# Design review: a minibinder against a pyrophosphokinase

The target was 2-amino-4-hydroxy-6-hydroxymethyldihydropteridine pyrophosphokinase from Pseudomonadota.

Target sequence: MTTVYISLGSNLGKPLAQLQGAVRALDNLPSSTVTAVSSAWRSAAVGPGEQPDYLNGVVQLHTALAPRPLLDALQEIENQHGRERIVRWGARTLDLDILLYGQDQIADERLVIPHPRMTQRNFVLYPLLEVAPANLMLPGGEELGTLVGGCPPEDLEKTPFQLTPARWRGDDSRDRP

Starting binder sequence: MINKTYTEEEAKKYYKYFKKIFEKNGPKATKEEVFEDFADFVLDVWGNSEQIKLLLRVAKELL

Here is the predicted structure of the unmutated complex.
């Protein structure tokens, strides 16, 4: 079992529902369990043209899937969510990226771990700090807390929306003593 | 799952925050699409049917 961190992003269609659906889909992967989930964070879109703001999050996943099977599974989740949303909304995007796979360093045609841009993205680093310790060392020698401190939270906002792997149906009341 | 119990006023604040960030920043999203996103989220994560009804009623009224 390896501890893996996966970033989530969505900015079109139903972003909140898409992030939540993705968290649940990750928890249902074979030989895998979501062990922690960040809040949803709002960030400004980066790139050319006008784009809606993103919702972002990070999932801590405990998995026995190897990196390439895991990548394939993430791509299947993206395709399934994008296809369903396109039919209802006319467009759009769920982005899942492997940030870290334990302490592995991988660089091939399809997969680069650690994610090559994670150290420069406040919408990755701030949610990641919610689910990983500040003293987490990346394989390149960077400490997470130091990275966060050097990456200002400009155009970034923590939302009150909590993502969860657990699902509960509303027609069966569950009392909490 | 989410077990937090909201009063009507807290539910209004919760949806107003959601509405504000997505309607302002989503030029392609209609008010109905923003509501549907919120509704799908609430239905997926909340376990208490009375809370689900409250959250969705409040969101519909503020639409």
């Amino acid at each position: 079992m390896t501890t893996v961190y996966i970033s989530l992003g969505s900015n079109l269609g139903k972003p909140l529902a898409q992030l939540q659906g993705a968290v649940r889909a990750l928890d249902n992967l074979p030989s895998s369990t979501v062990t922690a989930v960040s809040s949803a964070w709002r960030s400004a879109a980066v790139g050319p043209g006008e784009q809606p703001d993103y919702l972002n999050g990070v999932v801590q996943l405990h998995t026995a899937l190897a990196p390439r099977p895991l990548l394939d599974a993430l791509q299947e989740i993206e395709n399934q969510h994008g296809r369903e949303r396109i039919v209802r909304w006319g467009a759009r995007t769920l982005d899942l990226d492997i940030l870290l796979y334990g302490q592995d360093q991988i660089a091939d045609e399809r997969l680069v771990i650690p994610h090559p841009r994670m150290t420069q993205r406040n919408f990755v680093l701030y949610p990641l700090l919610e689910v990983a310790p500040a003293n987490l060392m990346l394989p390149g020698g960077e400490e997470l807390g130091t990275l966060v401190g050097g990456c200002p939270p400009e155009d970034l906002e923590k939302t009150p929306f909590q993502l969860t792997p657990a699902r509960w149906r509303g027609d069966d009341s569950r009392d909490r003593p | 799952m989410i077990n937090k119990t909201y009063t009507e006023e807290e539910a209004k604040k919760y949806y107003k925050y959601f509405k504000k960030i997505f309607e302002k920043n989503g030029p392609k999203a209609t008010k109905e699409e923003v509501f549907e996103d919120f509704a799908d989220f609430v239905l997926d994560v909340w376990g208490n049917s009375e809370q689900i009804k409250l959250l969705l009623r409040v969101a519909k009224e503020l639409l």

All structures and outcomes here were computed, and none was measured.

## Helix 2 and the loop before it

Round 1 made the substitution D37M in helix 2. Binder Asp37 had rested against target Lys14 and Leu16 and hydrogen-bonded to the backbone of Leu16 and Ala17. Predicted affinity was reduced, and the starting design was retained. The variant could not be placed reliably, perhaps because methionine offers neither a good partner for backbone amides nor a charge to complement lysine.

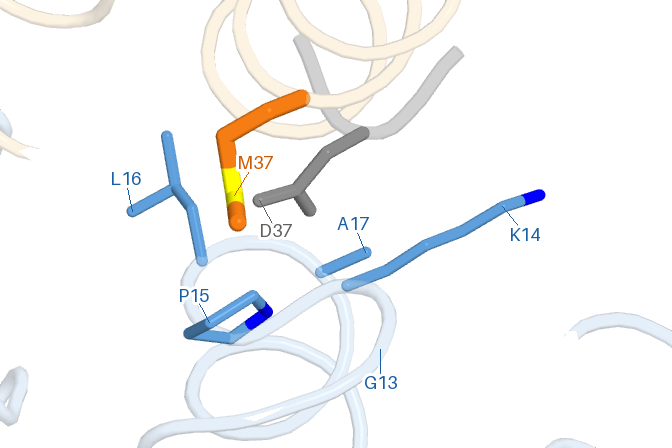
D37M laid onto the earlier pose, with the old side chain gray, the new one orange and target Gly13 to Ala17 blue. Dashes in these pictures mark polar contacts in a single prediction; the text counts only contacts that most of the models share.

Round 2 tried G26D at a binder loop glycine with no lasting target contact. Of the two designs, the variant was by far the better predicted binder, and G26D was carried forward. Asp26 made no lasting contact either, but the pose shifted: binder Ile2 reached target Gln162, binder Phe22 moved from target Pro15 to Lys14, and binder Asp37 lost its hydrogen bonds to the target backbone. These contacts do not explain the gain, though replacing a flexible glycine may have steadied the loop.

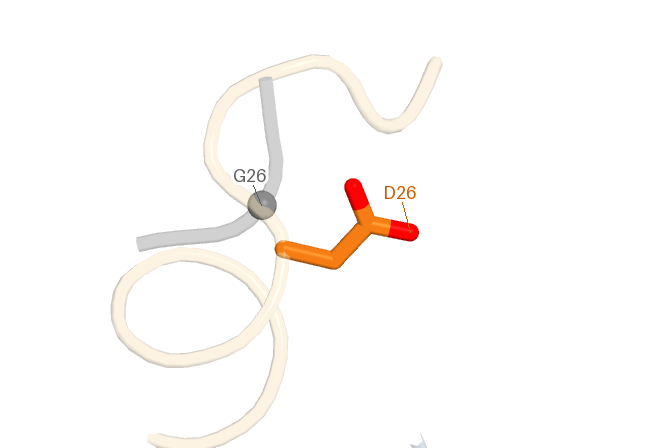
G26D, with the old binder laid onto the new pose and no target residue near enough to draw.

Round 3 introduced F41Q where binder Phe41 had lain against target Leu16 and Phe161. Relative to the best design so far, this made a much poorer predicted binder. Glutamine kept Leu16 but lost Phe161, suggesting that a smaller, polar side chain could not span this hydrophobic patch.

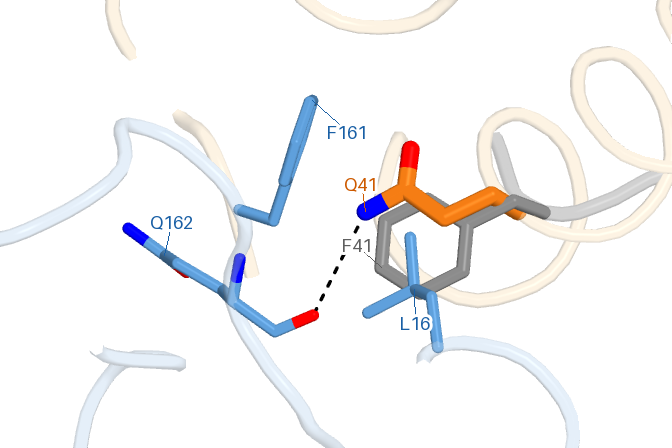
F41Q beside target Leu16, Phe161 and Gln162.

## Along both helices

Round 4 paired Y14L with N25Y in helix 1. Binder Tyr14 had covered target Pro160 and Phe161, while binder Asn25 had touched target Pro15 and Pro52 and hydrogen-bonded to the backbone of Asn11 and Asp53. The variant was predicted to perform far worse than the best design so far. No dependable complex emerged, so the two effects could not be separated.

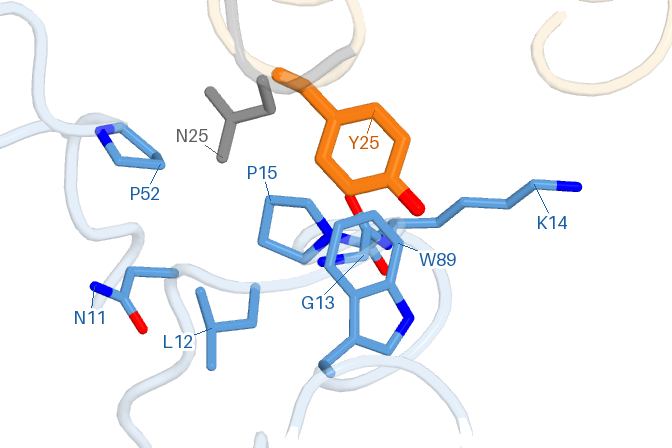
N25Y laid onto the earlier pose, near target Asn11, Pro15, Pro52 and Trp89.

Round 5 combined N25M, at that same hydrogen-bonding asparagine, with D44Y. Binder Asp44 had formed a salt bridge with target Arg24 and touched Arg167. Predicted affinity fell sharply. Binder Met25 lay against target Pro15, Asp53, Tyr54 and Leu55, and binder Tyr44 against target Gln20, Arg24 and Ala166. This packing apparently did not make up for the lost polar interactions.

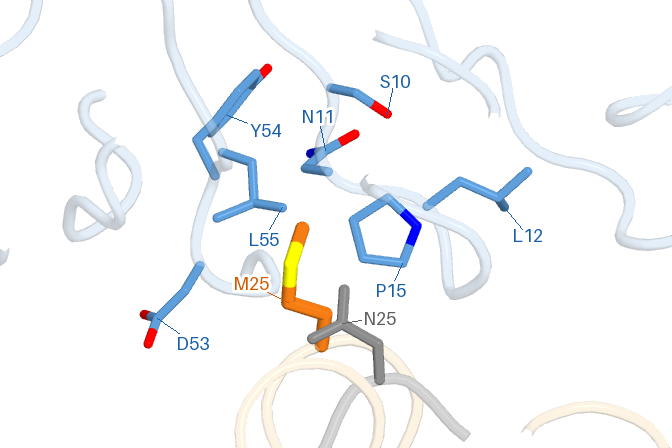
N25M among target Asn11, Pro15, Asp53, Tyr54 and Leu55.

Round 6 brought together Y17Q, F41Y and S49Y. Binder Tyr17 had hydrogen-bonded to target Glu157 and covered Thr159, Pro160 and Phe161; binder Phe41 had spanned the hydrophobic patch, and Ser49 had no regular partner. Of the two, the best design so far was the better predicted binder. Binder Gln17 kept only target Pro160 and Phe161. Binder Tyr49 stayed free, while Tyr41 held the patch and added a hydrogen bond to the target's Gln162 backbone. Less hydrophobic surface at position 17 was one possible cause.

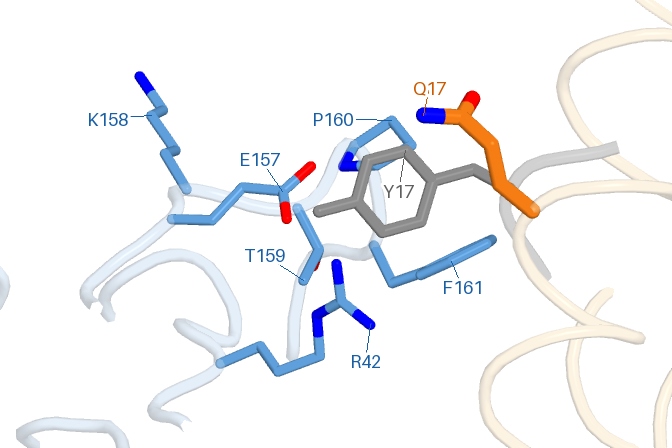
Y17Q beside target Arg42 and Glu157 to Phe161.

Round 7 tested I21Y, F41M and G47Y. Binder Ile21 had contacted target Arg42, Leu55 and Phe161, sharing the last with binder Phe41, while binder Gly47 had grazed target Trp168. Together they made a much poorer predicted binder than the best design so far. Its placement was uncertain; crowding by the larger Tyr21 was plausible but was not tested alone.

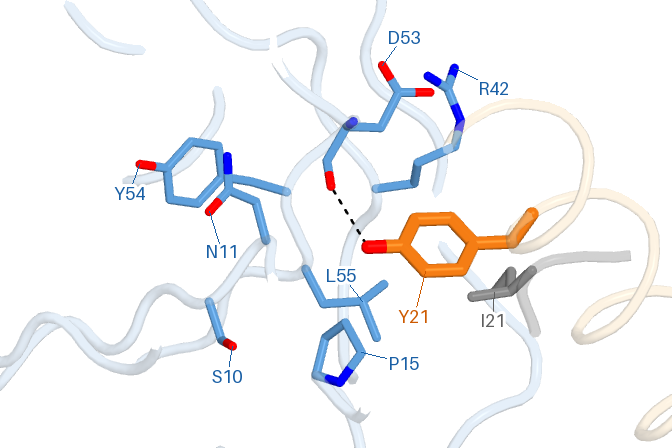
I21Y near target Pro15, Arg42, Asp53 and Leu55.

## Helix 1 at target Pro160 and Phe161

Round 8 made the single substitution Y14I, replacing the ring that had covered target Pro160 and Phe161. The variant was predicted to perform far worse than the best design so far and found no convincing pose. Aromatic rings stack well against proline and phenylalanine, and isoleucine probably could not supply that flat face. The same may have applied to leucine in round 4.

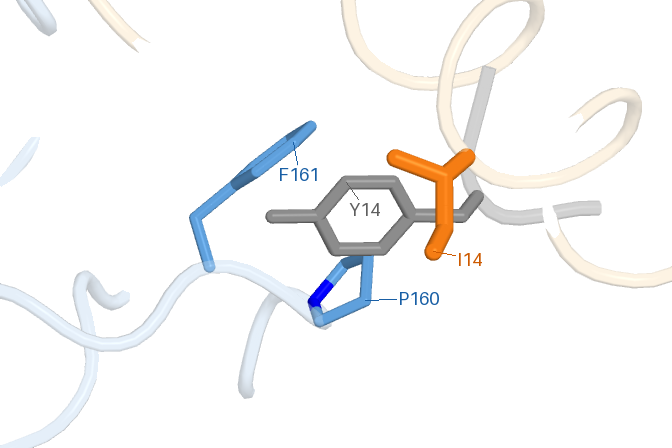
Y14I beside target Pro160 and Phe161.

Round 9 joined Y17N to F18Y. Binder Tyr17 had lain along target Glu157 and Thr159 to Phe161, and binder Phe18 against target Leu16 and Phe161. Predicted affinity was greatly reduced, and the binding mode was unresolved. Asparagine may have been too short and polar, or the added hydroxyl at position 18 may have been costly to bury.

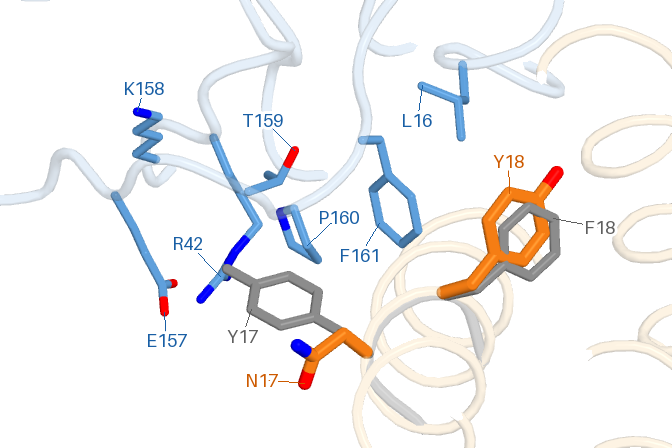
Y17N and F18Y laid onto the earlier pose, near target Leu16, Glu157, Pro160 and Phe161.

## The hydrophobic patch and its margins

Round 10 tried W46Y at a binder loop tryptophan that had only brushed target Trp168. Of the two, the best design so far was much the better predicted binder. Tyr46 made the same faint contact, and binder Phe41 gained one with target Gln20. The contacts do not explain the loss; tryptophan may have supported the binder's own fold.

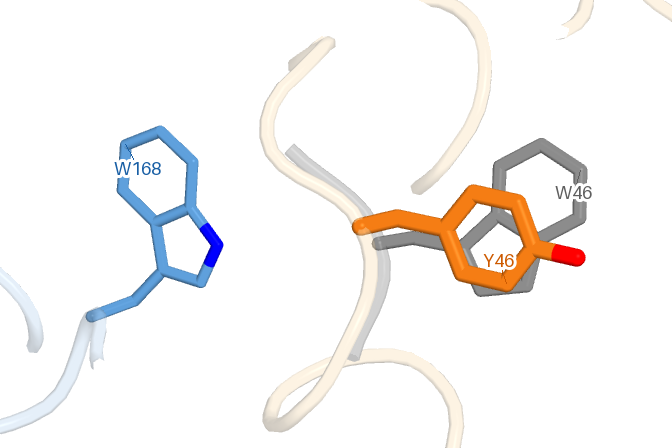
W46Y beside target Trp168.

Round 11 applied I21V and F41R to two binder residues that had both touched target Phe161. Relative to the best design so far, the pair made a poorer predicted binder. Binder Val21 kept that contact but lost target Arg42 and Leu55. Binder Arg41 lost target Phe161, kept Leu16 and hydrogen-bonded to the Gln162 backbone. Thinner packing at either position could have been responsible.

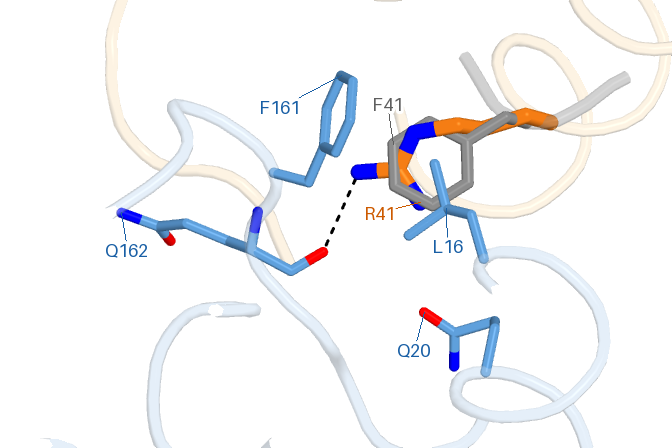
F41R among target Leu16, Gln20, Phe161 and Gln162.

Round 12 combined Y6F, F22I and K24E. Binder Tyr6 had skimmed target Pro160, binder Phe22 had leaned on target Lys14, and binder Lys24 had formed a salt bridge with target Asp53 close to Arg42. The variant was predicted to perform on par with the best design so far and was not kept. Phe6 and Ile22 had no lasting target contacts. Binder Glu24 paired with target Arg42 but sat near Asp53, so the reversal probably traded one mix of attraction and repulsion for another.

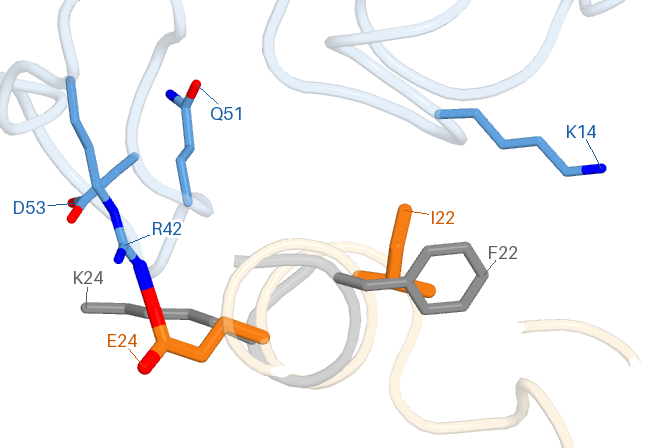
K24E and F22I with target Lys14, Arg42, Gln51 and Asp53.

Round 13 paired Y17H with L43M. Binder Tyr17 had reached from target Glu157 to Phe161, whereas binder Leu43 had scarcely met target Arg167 and Arg169. Predicted affinity dropped steeply, with no trustworthy pose. The smaller, more polar histidine seemed the likelier cause, although neither substitution was isolated.

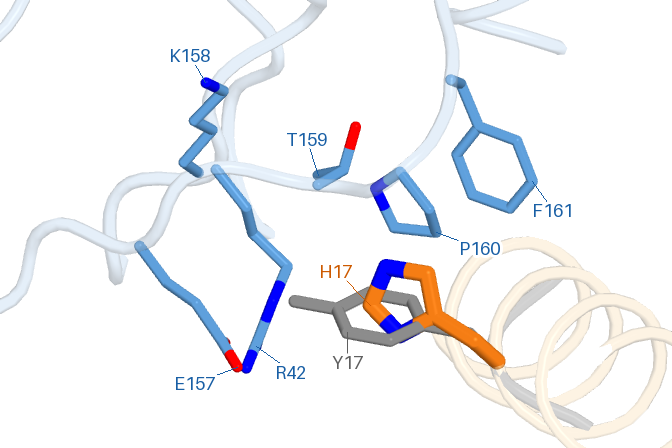
Y17H laid onto the earlier pose, beside target Arg42 and Glu157 to Phe161.

Round 14 made K24Q and N25W, where the binder had held the salt bridge to target Asp53 and hydrogen bonds to the Asn11 and Asp53 backbone. Neither the variant nor the best design so far was the better predicted binder, so the latter stayed. Binder Gln24 hydrogen-bonded to target Asp53, and binder Trp25 covered target Gly13, Lys14 and Pro15. New packing and reduced repulsion from target Arg42 may have balanced the losses.

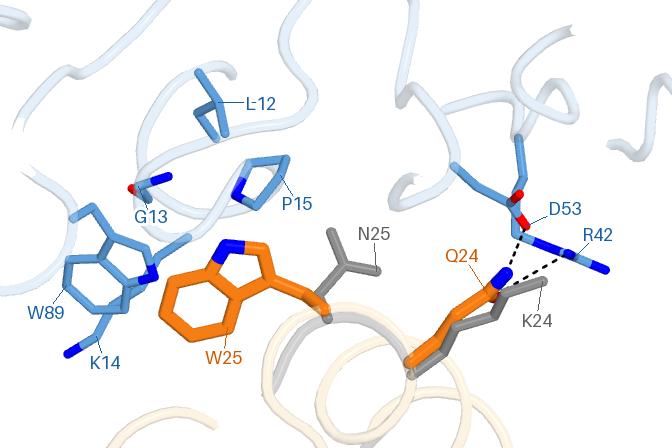
N25W and K24Q near target Gly13, Lys14, Pro15, Arg42 and Asp53.

## Helix 2 at target Gln20 and Arg24

Round 15 tested V45L and G47A. Binder Val45 had contacted target Gln20 and Thr164, and binder Gly47 had just reached target Trp168. The pair made a much poorer predicted binder than the best design so far. Leu45 kept both partners and Ala47 settled against the tryptophan, so the contacts gave no explanation. Strain in the loop after helix 2 was a possibility.

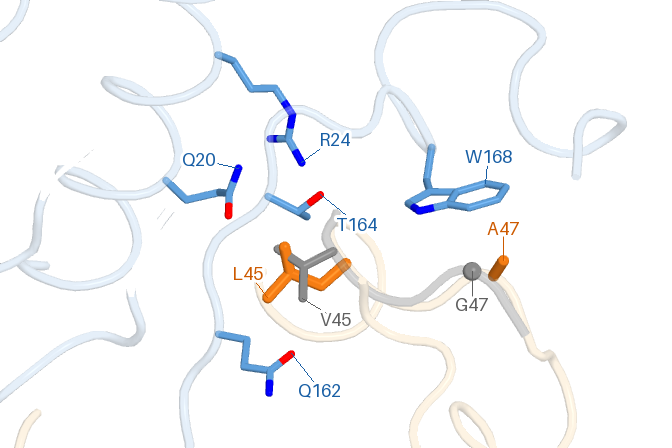
V45L and G47A near target Gln20, Thr164 and Trp168.

Round 16 made D44L alone, replacing the salt-bridge partner of target Arg24. The variant was predicted to perform worse than the best design so far. Binder Leu44 touched target Gln20, Ala166 and Trp168 instead. As with tyrosine in round 5, packing seemed a poor exchange for a negative charge near target Arg24 and Arg167.

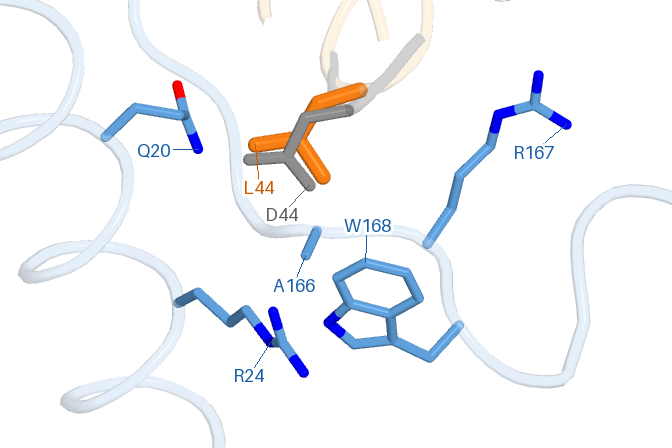
D44L among target Gln20, Arg24, Ala166, Arg167 and Trp168.

## Helix 1 around target Arg42 and Pro15

Round 17 combined K20E and N25S. Binder Lys20 had sat near the like-charged target Arg42, and binder Asn25 had bonded to the target backbone at Asn11 and Asp53. Predicted affinity improved, and both substitutions were carried forward. Binder Glu20 formed a salt bridge with target Arg42, while binder Ser25 touched target Leu12 and Pro15 and hydrogen-bonded to the Gly13 backbone. Turning repulsion into attraction probably helped, though the serine's share was unknown.

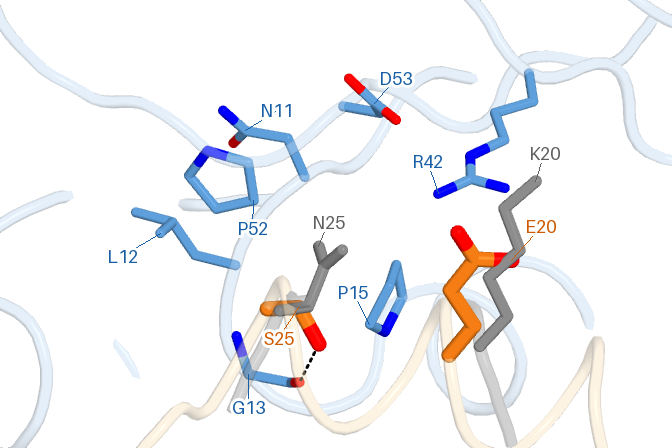
N25S and K20E with target Asn11, Leu12, Gly13, Pro15 and Arg42.

Round 18 introduced Y17I, F22A and L43N. Binder Tyr17 had by then touched target Arg42, Thr159 and Phe161 and bonded to Glu157; binder Phe22 had leaned on target Lys14, and binder Leu43 had no regular partner. Set against the best design so far, the variant was the better predicted binder, and all three were kept. Binder Ile17 sat on target Pro160 and Phe161, binder Ala22 grazed target Gly13, and binder Asn43 stayed free. Binder Asp37 regained a salt bridge to target Lys14 that had lapsed in round 17. Isoleucine may have supplied enough hydrophobic cover while alanine made room around that lysine, but neither effect was isolated.

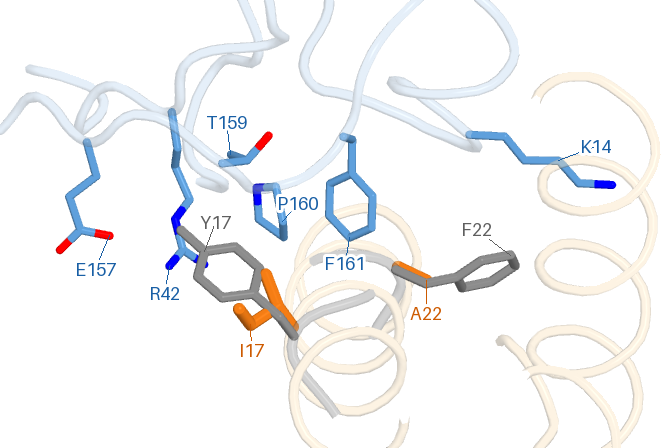
Y17I and F22A with target Lys14, Arg42, Glu157, Pro160 and Phe161.

## The whole interface

The best design overall carried Y17I, K20E, F22A, N25S, G26D and L43N. It was predicted to bind far better than the start, with a confidently modelled interface.

Final sequence: MINKTYTEEEAKKYYKIFKEIAEKSDPKATKEEVFEDFADFVNDVWGNSEQIKLLLRVAKELL

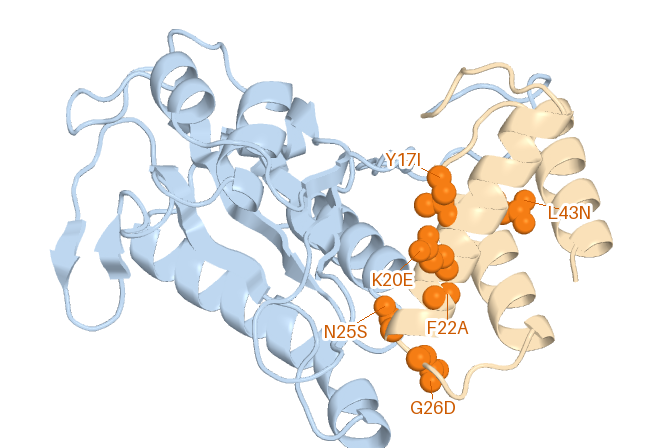
The final complex, with the target pale blue, the binder pale orange and side chains that differ from the start as orange spheres.

The predictions favored hydrophobic cover over target Leu16, Pro160 and Phe161, supplied by binder Tyr14, Ile17, Phe18, Ile21 and Phe41. Single substitutions supported keeping the aromatic rings at 14 and 41. Position 17 accepted tyrosine or isoleucine, whereas glutamine, asparagine and histidine appeared only in poorer combinations.

Around that patch, the predictions favored complementary charges: binder Glu20, Lys24, Asp37 and Asp44 faced target Arg42, Asp53, Lys14 and Arg24, respectively. Binder positions 22, 24 and 25 tolerated several side chains in combination. At 26, aspartate was strongly preferred to glycine, and in the final complex it touched target Gly13 and Trp89.

The predictions argued against hydrophobic replacements for binder Asp37 and Asp44, an aliphatic residue at 14, and glutamine at 41. They also favored leaving binder Val45, Trp46 and Gly47 alone, since changes there were costly despite modest contact with the target.